User: The target is an iron-sulfur cluster biosynthesis family protein from Chengkuizengella. Where does this 70-residue minibinder sit on it?

Target: MQITITESAKNELMNKVNTDQYYIKLAHDAEGCGCIMSGVAQLWIVDEKDEFDLESNSEPFSILYDSRHEVFFEQEMKLDYIPNKKSFSLSSKQQIYNASMNLYKK

Starting binder: SMHMELRRRIEDAGERATSEEEAKRLLREIAEEFLREHPILSEEIVKMAMYQLMRPYPLLVFVFMKYFAQ

Expert: It covers a short target helix running from Ser67 to Phe72, the loop after it, and nearby loop residues including Met37. The binder's first helix meets target Glu70, Val71, Phe73 and Glu74, while its third lies across Phe72 and Met37. All structures and changes in binding described here are computed rather than measured.

User: What happens with Phe34→Gln and Leu41→Val in the binder?

Expert: The pair is predicted to impair binding. Originally Phe34, in helix 2, rests against target Val71, and Leu41, in the following loop, against target Arg68. The variant cannot be placed reliably, so a loss of hydrophobic cover is only a plausible explanation. The starting design remains the running best.

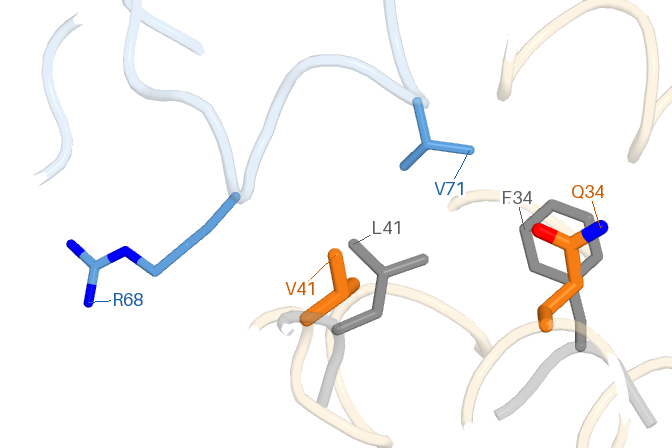
Leu41→Val and Phe34→Gln near target Arg68 and Val71, with old side chains gray, new ones orange and target residues blue. Dashes in these pictures mark polar contacts in a single prediction; a bond that most other predictions lack is treated as absent in the text.

User: And Phe34→Ile with Ile40→Lys?

Expert: Predicted affinity is lower, so neither is kept. Binder Phe34 and Ile40 contact target Val71 and Arg68 respectively, but their replacements have no dependable placement. A lysine beside that arginine might introduce charge repulsion.

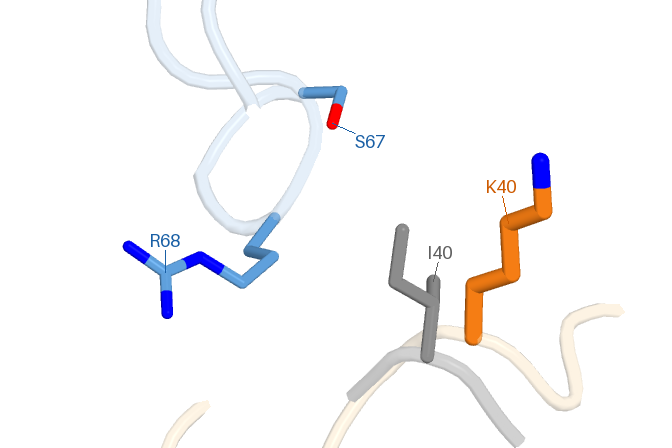
Ile40→Lys beside target Ser67 and Arg68.

User: How about Arg7→Tyr, Met48→Tyr and Phe64→Glu?

Expert: This variant is expected to be a weaker binder and is dropped. Binder Arg7 only grazes the target, whereas Met48 lies against target Ala30, Met37 and Phe72, and Phe64 against Met37. The new arrangement is uncertain, but a rigid ring and a charge may suit that nonpolar patch poorly.

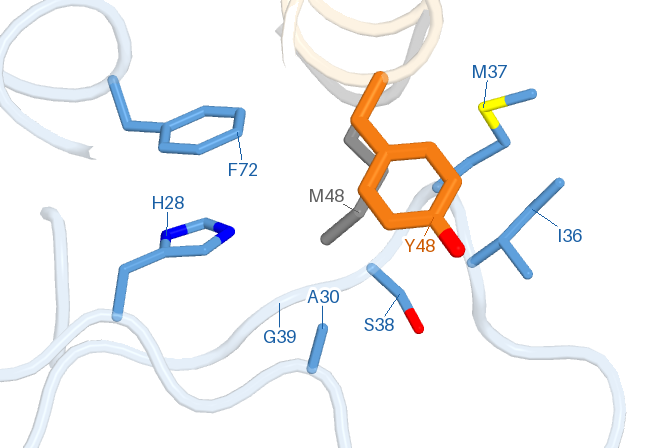
Met48→Tyr among target residues including Ala30, Met37 and Phe72.

User: What do Met2→Pro, His3→Asn and Leu41→Met do?

Expert: Together they are predicted to improve binding, and all three enter the running best. In helix 1, Pro2 keeps the contacts with target Glu70 and Val71. Asn3 retains histidine's hydrogen bond to the Val71 backbone and its contacts with target Phe73 and Glu74, and also nestles against Val71. Binder Met41 shifts from target Arg68 to Val71. Closer enclosure of that valine may help, and proline often suits the start of a helix, but no single substitution can be credited.

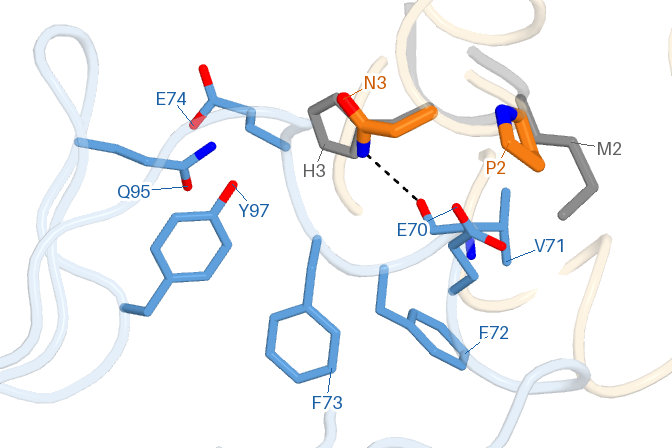
His3→Asn and Met2→Pro with target Glu70 through Glu74, Gln95 and Tyr97.

User: What about Tyr51→Phe?

Expert: It is predicted to be neutral. Either ring, projecting from helix 3, leans on target Met37, suggesting that the hydroxyl adds little. The running best keeps Tyr51.

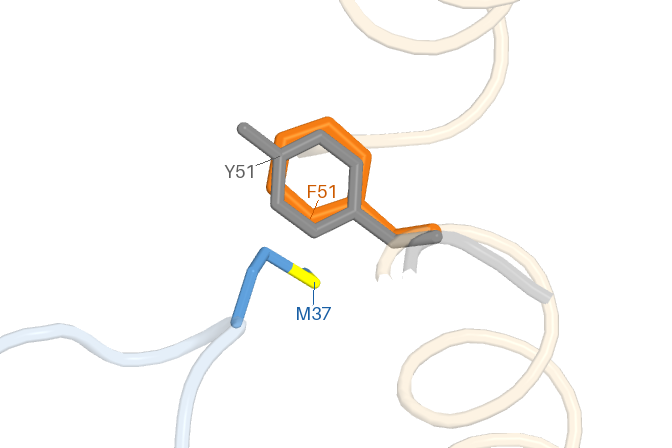
Tyr51→Phe next to target Met37.

User: And Asn3→Asp, Ala49→Ile and Gln52→Glu?

Expert: They are predicted to be strongly deleterious and are discarded. In the running best, Asn3 bonds to the target's Val71 backbone, Ala49 sits against target Val71 and Phe72, and Gln52 touches Phe72. No trustworthy complex emerges for the variant. Charged aspartate cannot donate a side-chain hydrogen bond, and isoleucine may crowd the space that alanine fits.

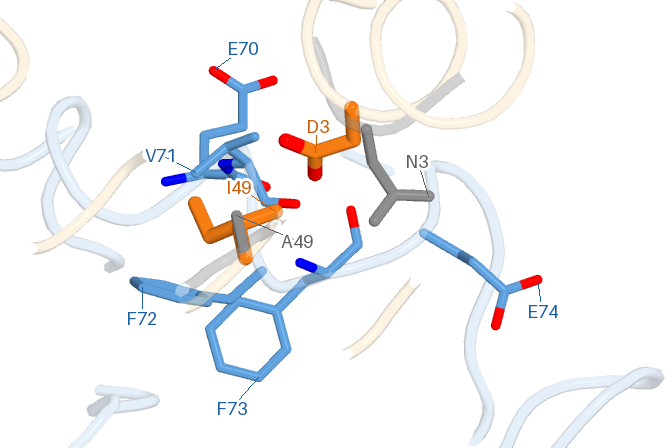
Asn3→Asp and Ala49→Ile, laid onto the earlier design's pose, with target Glu70 through Glu74.

User: How does Ile45→Thr with Lys47→Leu fare?

Expert: This helix 3 pair is expected to enhance affinity and joins the running best. Ile45 touches target His69 and Phe72, while the smaller Thr45 keeps only Phe72. Neither residue at binder position 47 makes a lasting target contact, so the contacts do not explain the gain.

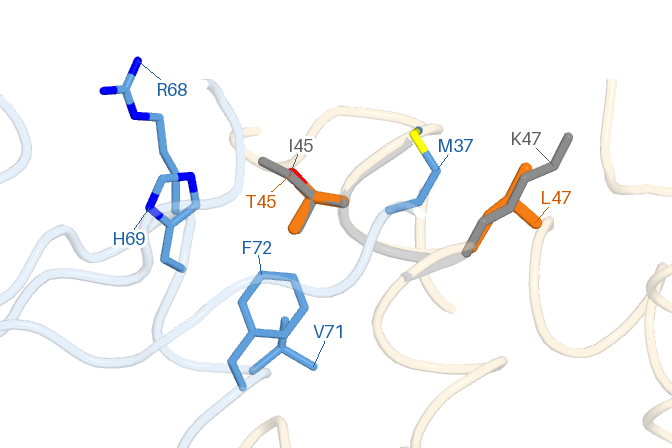
Ile45→Thr and Lys47→Leu with target Met37, Arg68, His69, Val71 and Phe72.

User: What about Phe34→Met alone?

Expert: Predicted affinity is higher, and Met34 is carried forward. Phenylalanine presses against target Val71, whereas methionine only brushes it, so added contact is not the reason. Perhaps a long, flexible, nonpolar side chain lets its neighbours settle more comfortably.

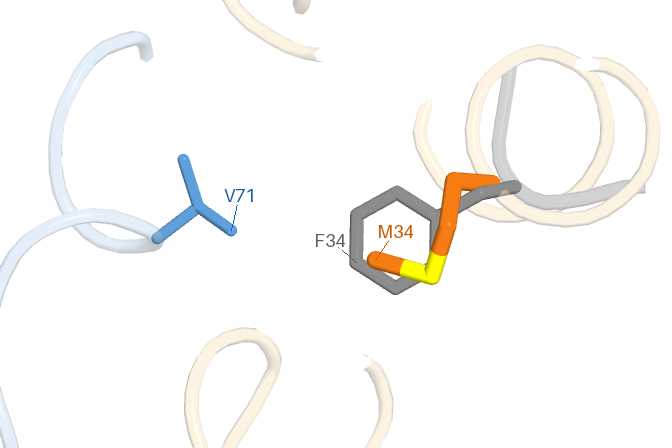
Phe34→Met near target Val71.

User: What follows from Ile40→Trp and Arg55→Ile?

Expert: They are expected to reduce affinity sharply, and neither stays. Ile40 lies along target Ser67 and Arg68, and tryptophan gives up both for the target's Phe52. Binder position 55 has no persistent contact either way. The bulky ring may fit the loop poorly, though losing Arg55 could also affect the binder itself.

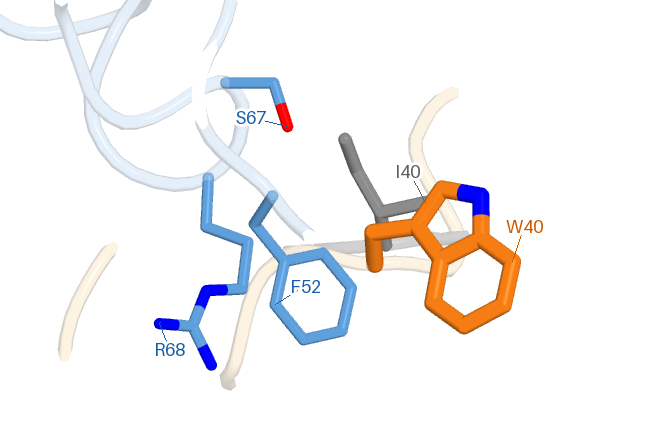
Ile40→Trp with target Phe52, Ser67 and Arg68.

User: How does Tyr51→Phe behave on the current running best?

Expert: Predicted affinity is again essentially unchanged. Both rings reach target Met37, consistent with the ring supplying the contact, and Tyr51 stays.

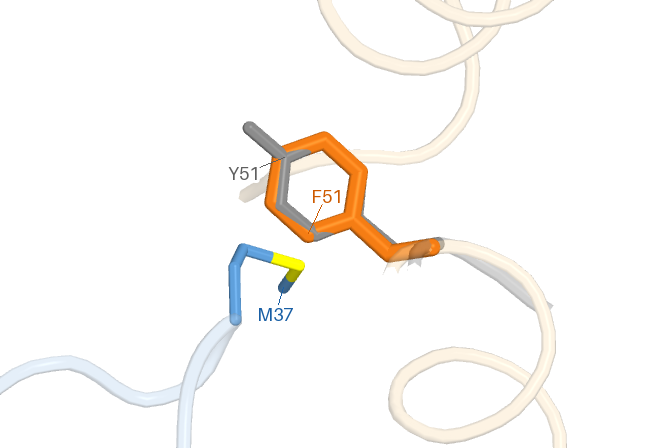
Tyr51→Phe beside target Met37.

User: And Asn3→Trp?

Expert: It is predicted to impair binding severely, so Asn3 is retained. Tryptophan still touches target Val71, Phe73 and Glu74, but the hydrogen bond to the Val71 backbone disappears. As this is the only substitution, it suggests that a large nonpolar surface cannot replace a compact, well-placed donor here.

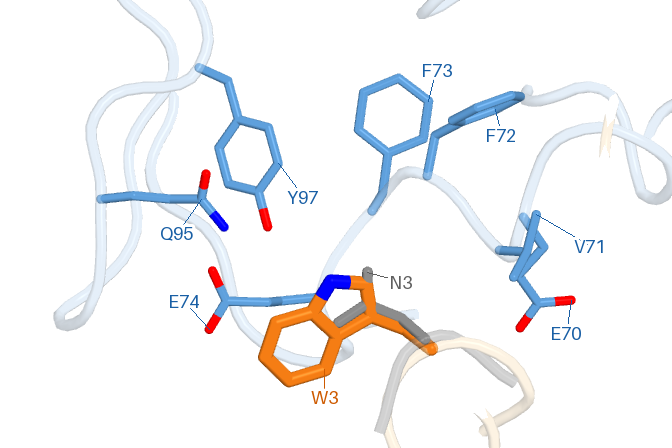
Asn3→Trp among target residues including Val71, Phe73 and Glu74.

User: What about Leu6→Ala with Ala49→Asn?

Expert: The variant is expected to be a much weaker binder and is set aside. Binder Leu6 and Ala49 both contact target Val71, and Ala49 also meets Phe72. How the variant would sit is unclear. Shortening the leucine may remove hydrophobic cover, while asparagine may force a polar group into a snug nonpolar spot.

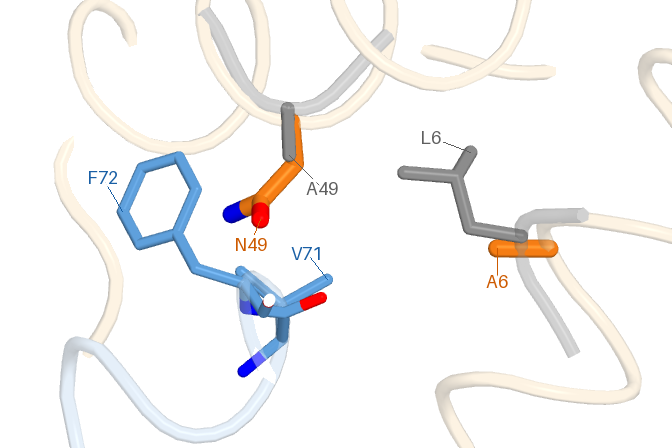
Ala49→Asn and Leu6→Ala, superimposed on the earlier design's pose, with target Val71 and Phe72.

User: What do Arg7→Glu and Met48→Ile do?

Expert: Predicted affinity is far lower, leaving the running best as it is. Met48 spans target Ala30, Ile36, Met37 and Phe72, but the shorter, branched isoleucine reaches only Ile36 and Phe72. Glu7 loses arginine's faint contacts with target Glu74 and Gln95, and binder Asn3 also loses touch with Glu74. Reduced reach and repulsion between the glutamates could both contribute.

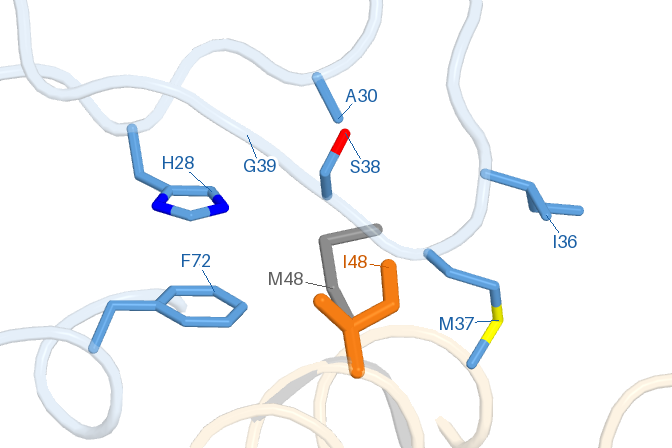
Met48→Ile among target residues including Ala30, Ile36, Met37 and Phe72.

User: And Met48→Trp, Gln52→Glu and Ala69→Leu?

Expert: The combination is predicted to be highly deleterious and is not adopted. Trp48 keeps methionine's partners, Glu52 stays on target Phe72 and adds a hydrogen bond to target His28, and Leu69 turns a glancing contact with target Met37 into a fuller one. These contacts do not account for the result. Strain from the large ring or the cost of partly burying a charge might outweigh them.

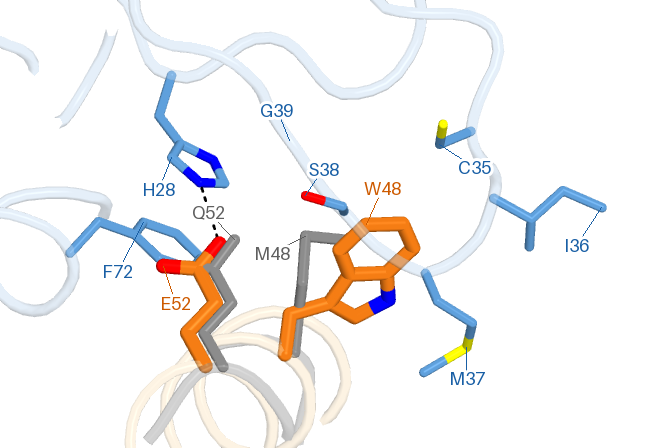
Met48→Trp and Gln52→Glu with target residues including His28, Ile36, Met37 and Phe72.

User: How about Ser1→Ala with Asn3→Lys?

Expert: They are expected to reduce affinity greatly, and both are dropped. Binder position 1 skims target Gln75 either way. Lys3 still lies against target Val71, Phe73 and Glu74, but trades the Val71 backbone bond for hydrogen bonds to target Gln95 and Tyr97. The new bonds apparently cannot stand in for the original.

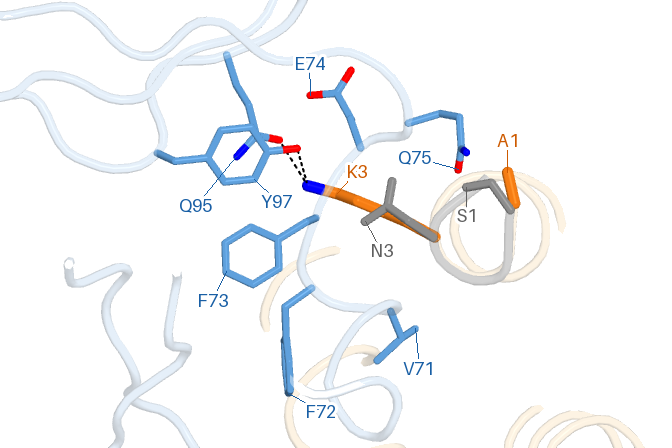
Asn3→Lys and Ser1→Ala with target Val71 through Gln75, Gln95 and Tyr97.

User: What does Arg8→Ala do?

Expert: It is predicted to leave binding about the same. Neither side chain at this helix 1 position steadily engages the target, which probably explains the tolerance. The running best keeps Arg8.

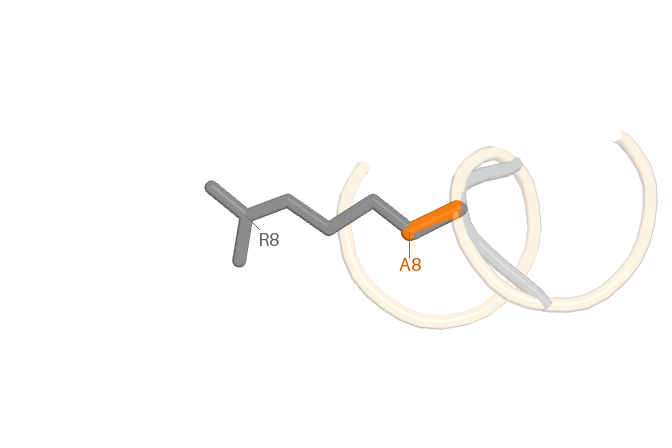
Arg8→Ala, with no target residue close enough to be drawn.

User: And Met34→Val with Tyr51→Arg?

Expert: This pair is predicted to impair binding heavily and is rejected. Val34 loses the light touch on target Val71, and Arg51 loses the ring's contact with target Met37. Binder Met48 gains a contact with target Ser38, evidently without compensating. Uncovering Met37 is a plausible cause, though the two substitutions cannot be separated.

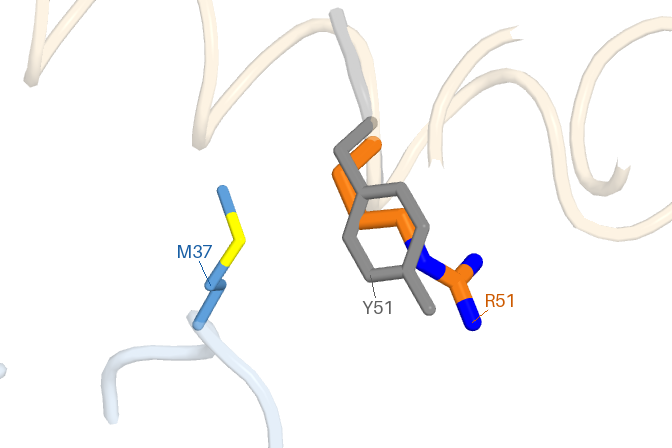
Tyr51→Arg near target Met37.

User: What happens with Pro2→Ala and Met41→Leu?

Expert: Predicted affinity is much lower, so Pro2 and Met41 stay. Ala2 keeps target Val71 but loses Glu70. Leu41, the starting residue, holds on to Val71 and adds target Arg68. The loss suggests that proline's rigidity and contact, methionine's flexible fit, or both are valuable.

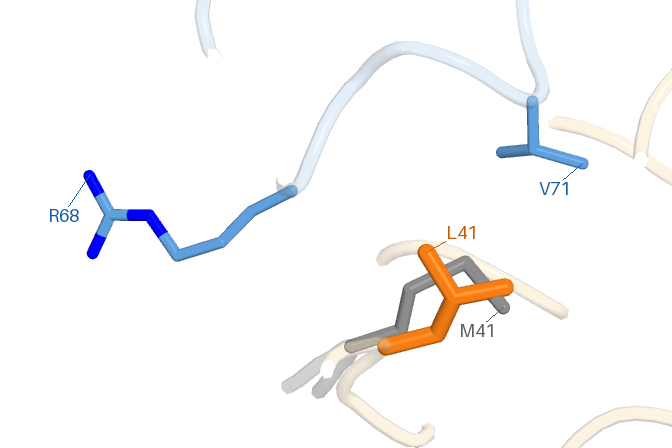
Met41→Leu with target Arg68 and Val71.

User: What about Asn3→Glu, Ile40→Val and Ala69→Val?

Expert: This variant is expected to be a weaker binder and is not kept. Glu3 remains against target Val71, Phe73 and Glu74 but lacks the backbone hydrogen bond. Val40 keeps target Arg68 while exchanging Ser67 for Phe52, and binder Val69 loses a marginal contact with target Met37. The missing bond fits the other results at position 3, though it is not isolated here.

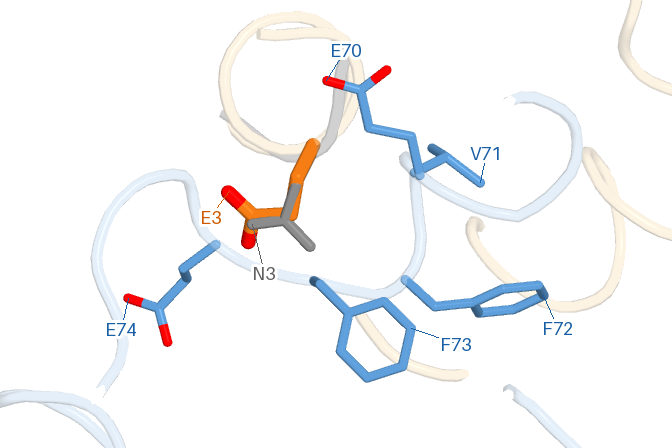
Asn3→Glu beside target Glu70 through Glu74.

User: Which design comes out best overall?

Expert: It is the one carrying Met2→Pro, His3→Asn, Phe34→Met, Leu41→Met, Ile45→Thr and Lys47→Leu. Its predicted affinity is far higher than the starting design's, and its interface is modelled with confidence.

Final binder: SPNMELRRRIEDAGERATSEEEAKRLLREIAEEMLREHPIMSEETVLMAMYQLMRPYPLLVFVFMKYFAQ

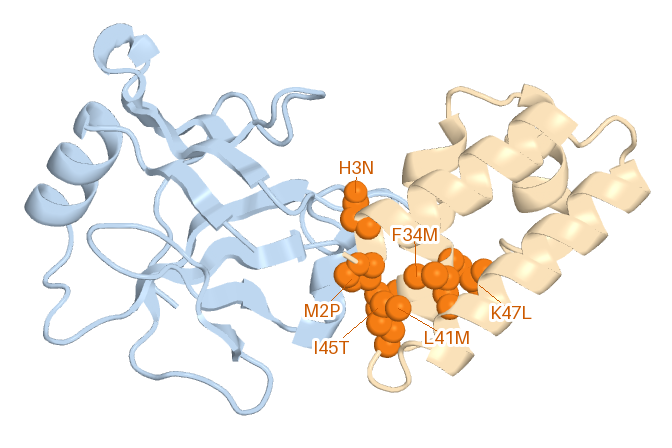
The whole final complex, with the target pale blue, the binder pale orange and side chains that differ from the start as orange spheres.

User: So what does this target want from a binder?

Expert: The predictions favor a close, largely nonpolar fit around target Val71, Phe72 and Met37, together with a hydrogen bond to the Val71 backbone. That bond calls for a compact donor at binder position 3, such as asparagine. Binder Pro2, Leu6, Met41 and the small Ala49 surround Val71, and methionine is preferred to phenylalanine at position 34 on the fringe.

Binder Thr45, Ala49 and the uncharged Gln52 meet target Phe72, and the flexible Met48 bridges from there to target Ala30, Ile36 and Met37. Aromatic rings at binder positions 51 and 64 cover Met37, with tyrosine or phenylalanine serving equally at 51. Binder Ile40 lines target Ser67 and Arg68.

The predictions disfavor bulky or charged residues at position 3, larger residues at 49, rings or branching at 48, lysine or tryptophan at 40, and charges in place of the rings over Met37. Apart from tryptophan at position 3, these warnings come from combined substitutions, so each is tentative. Extra contacts alone do not ensure higher predicted affinity.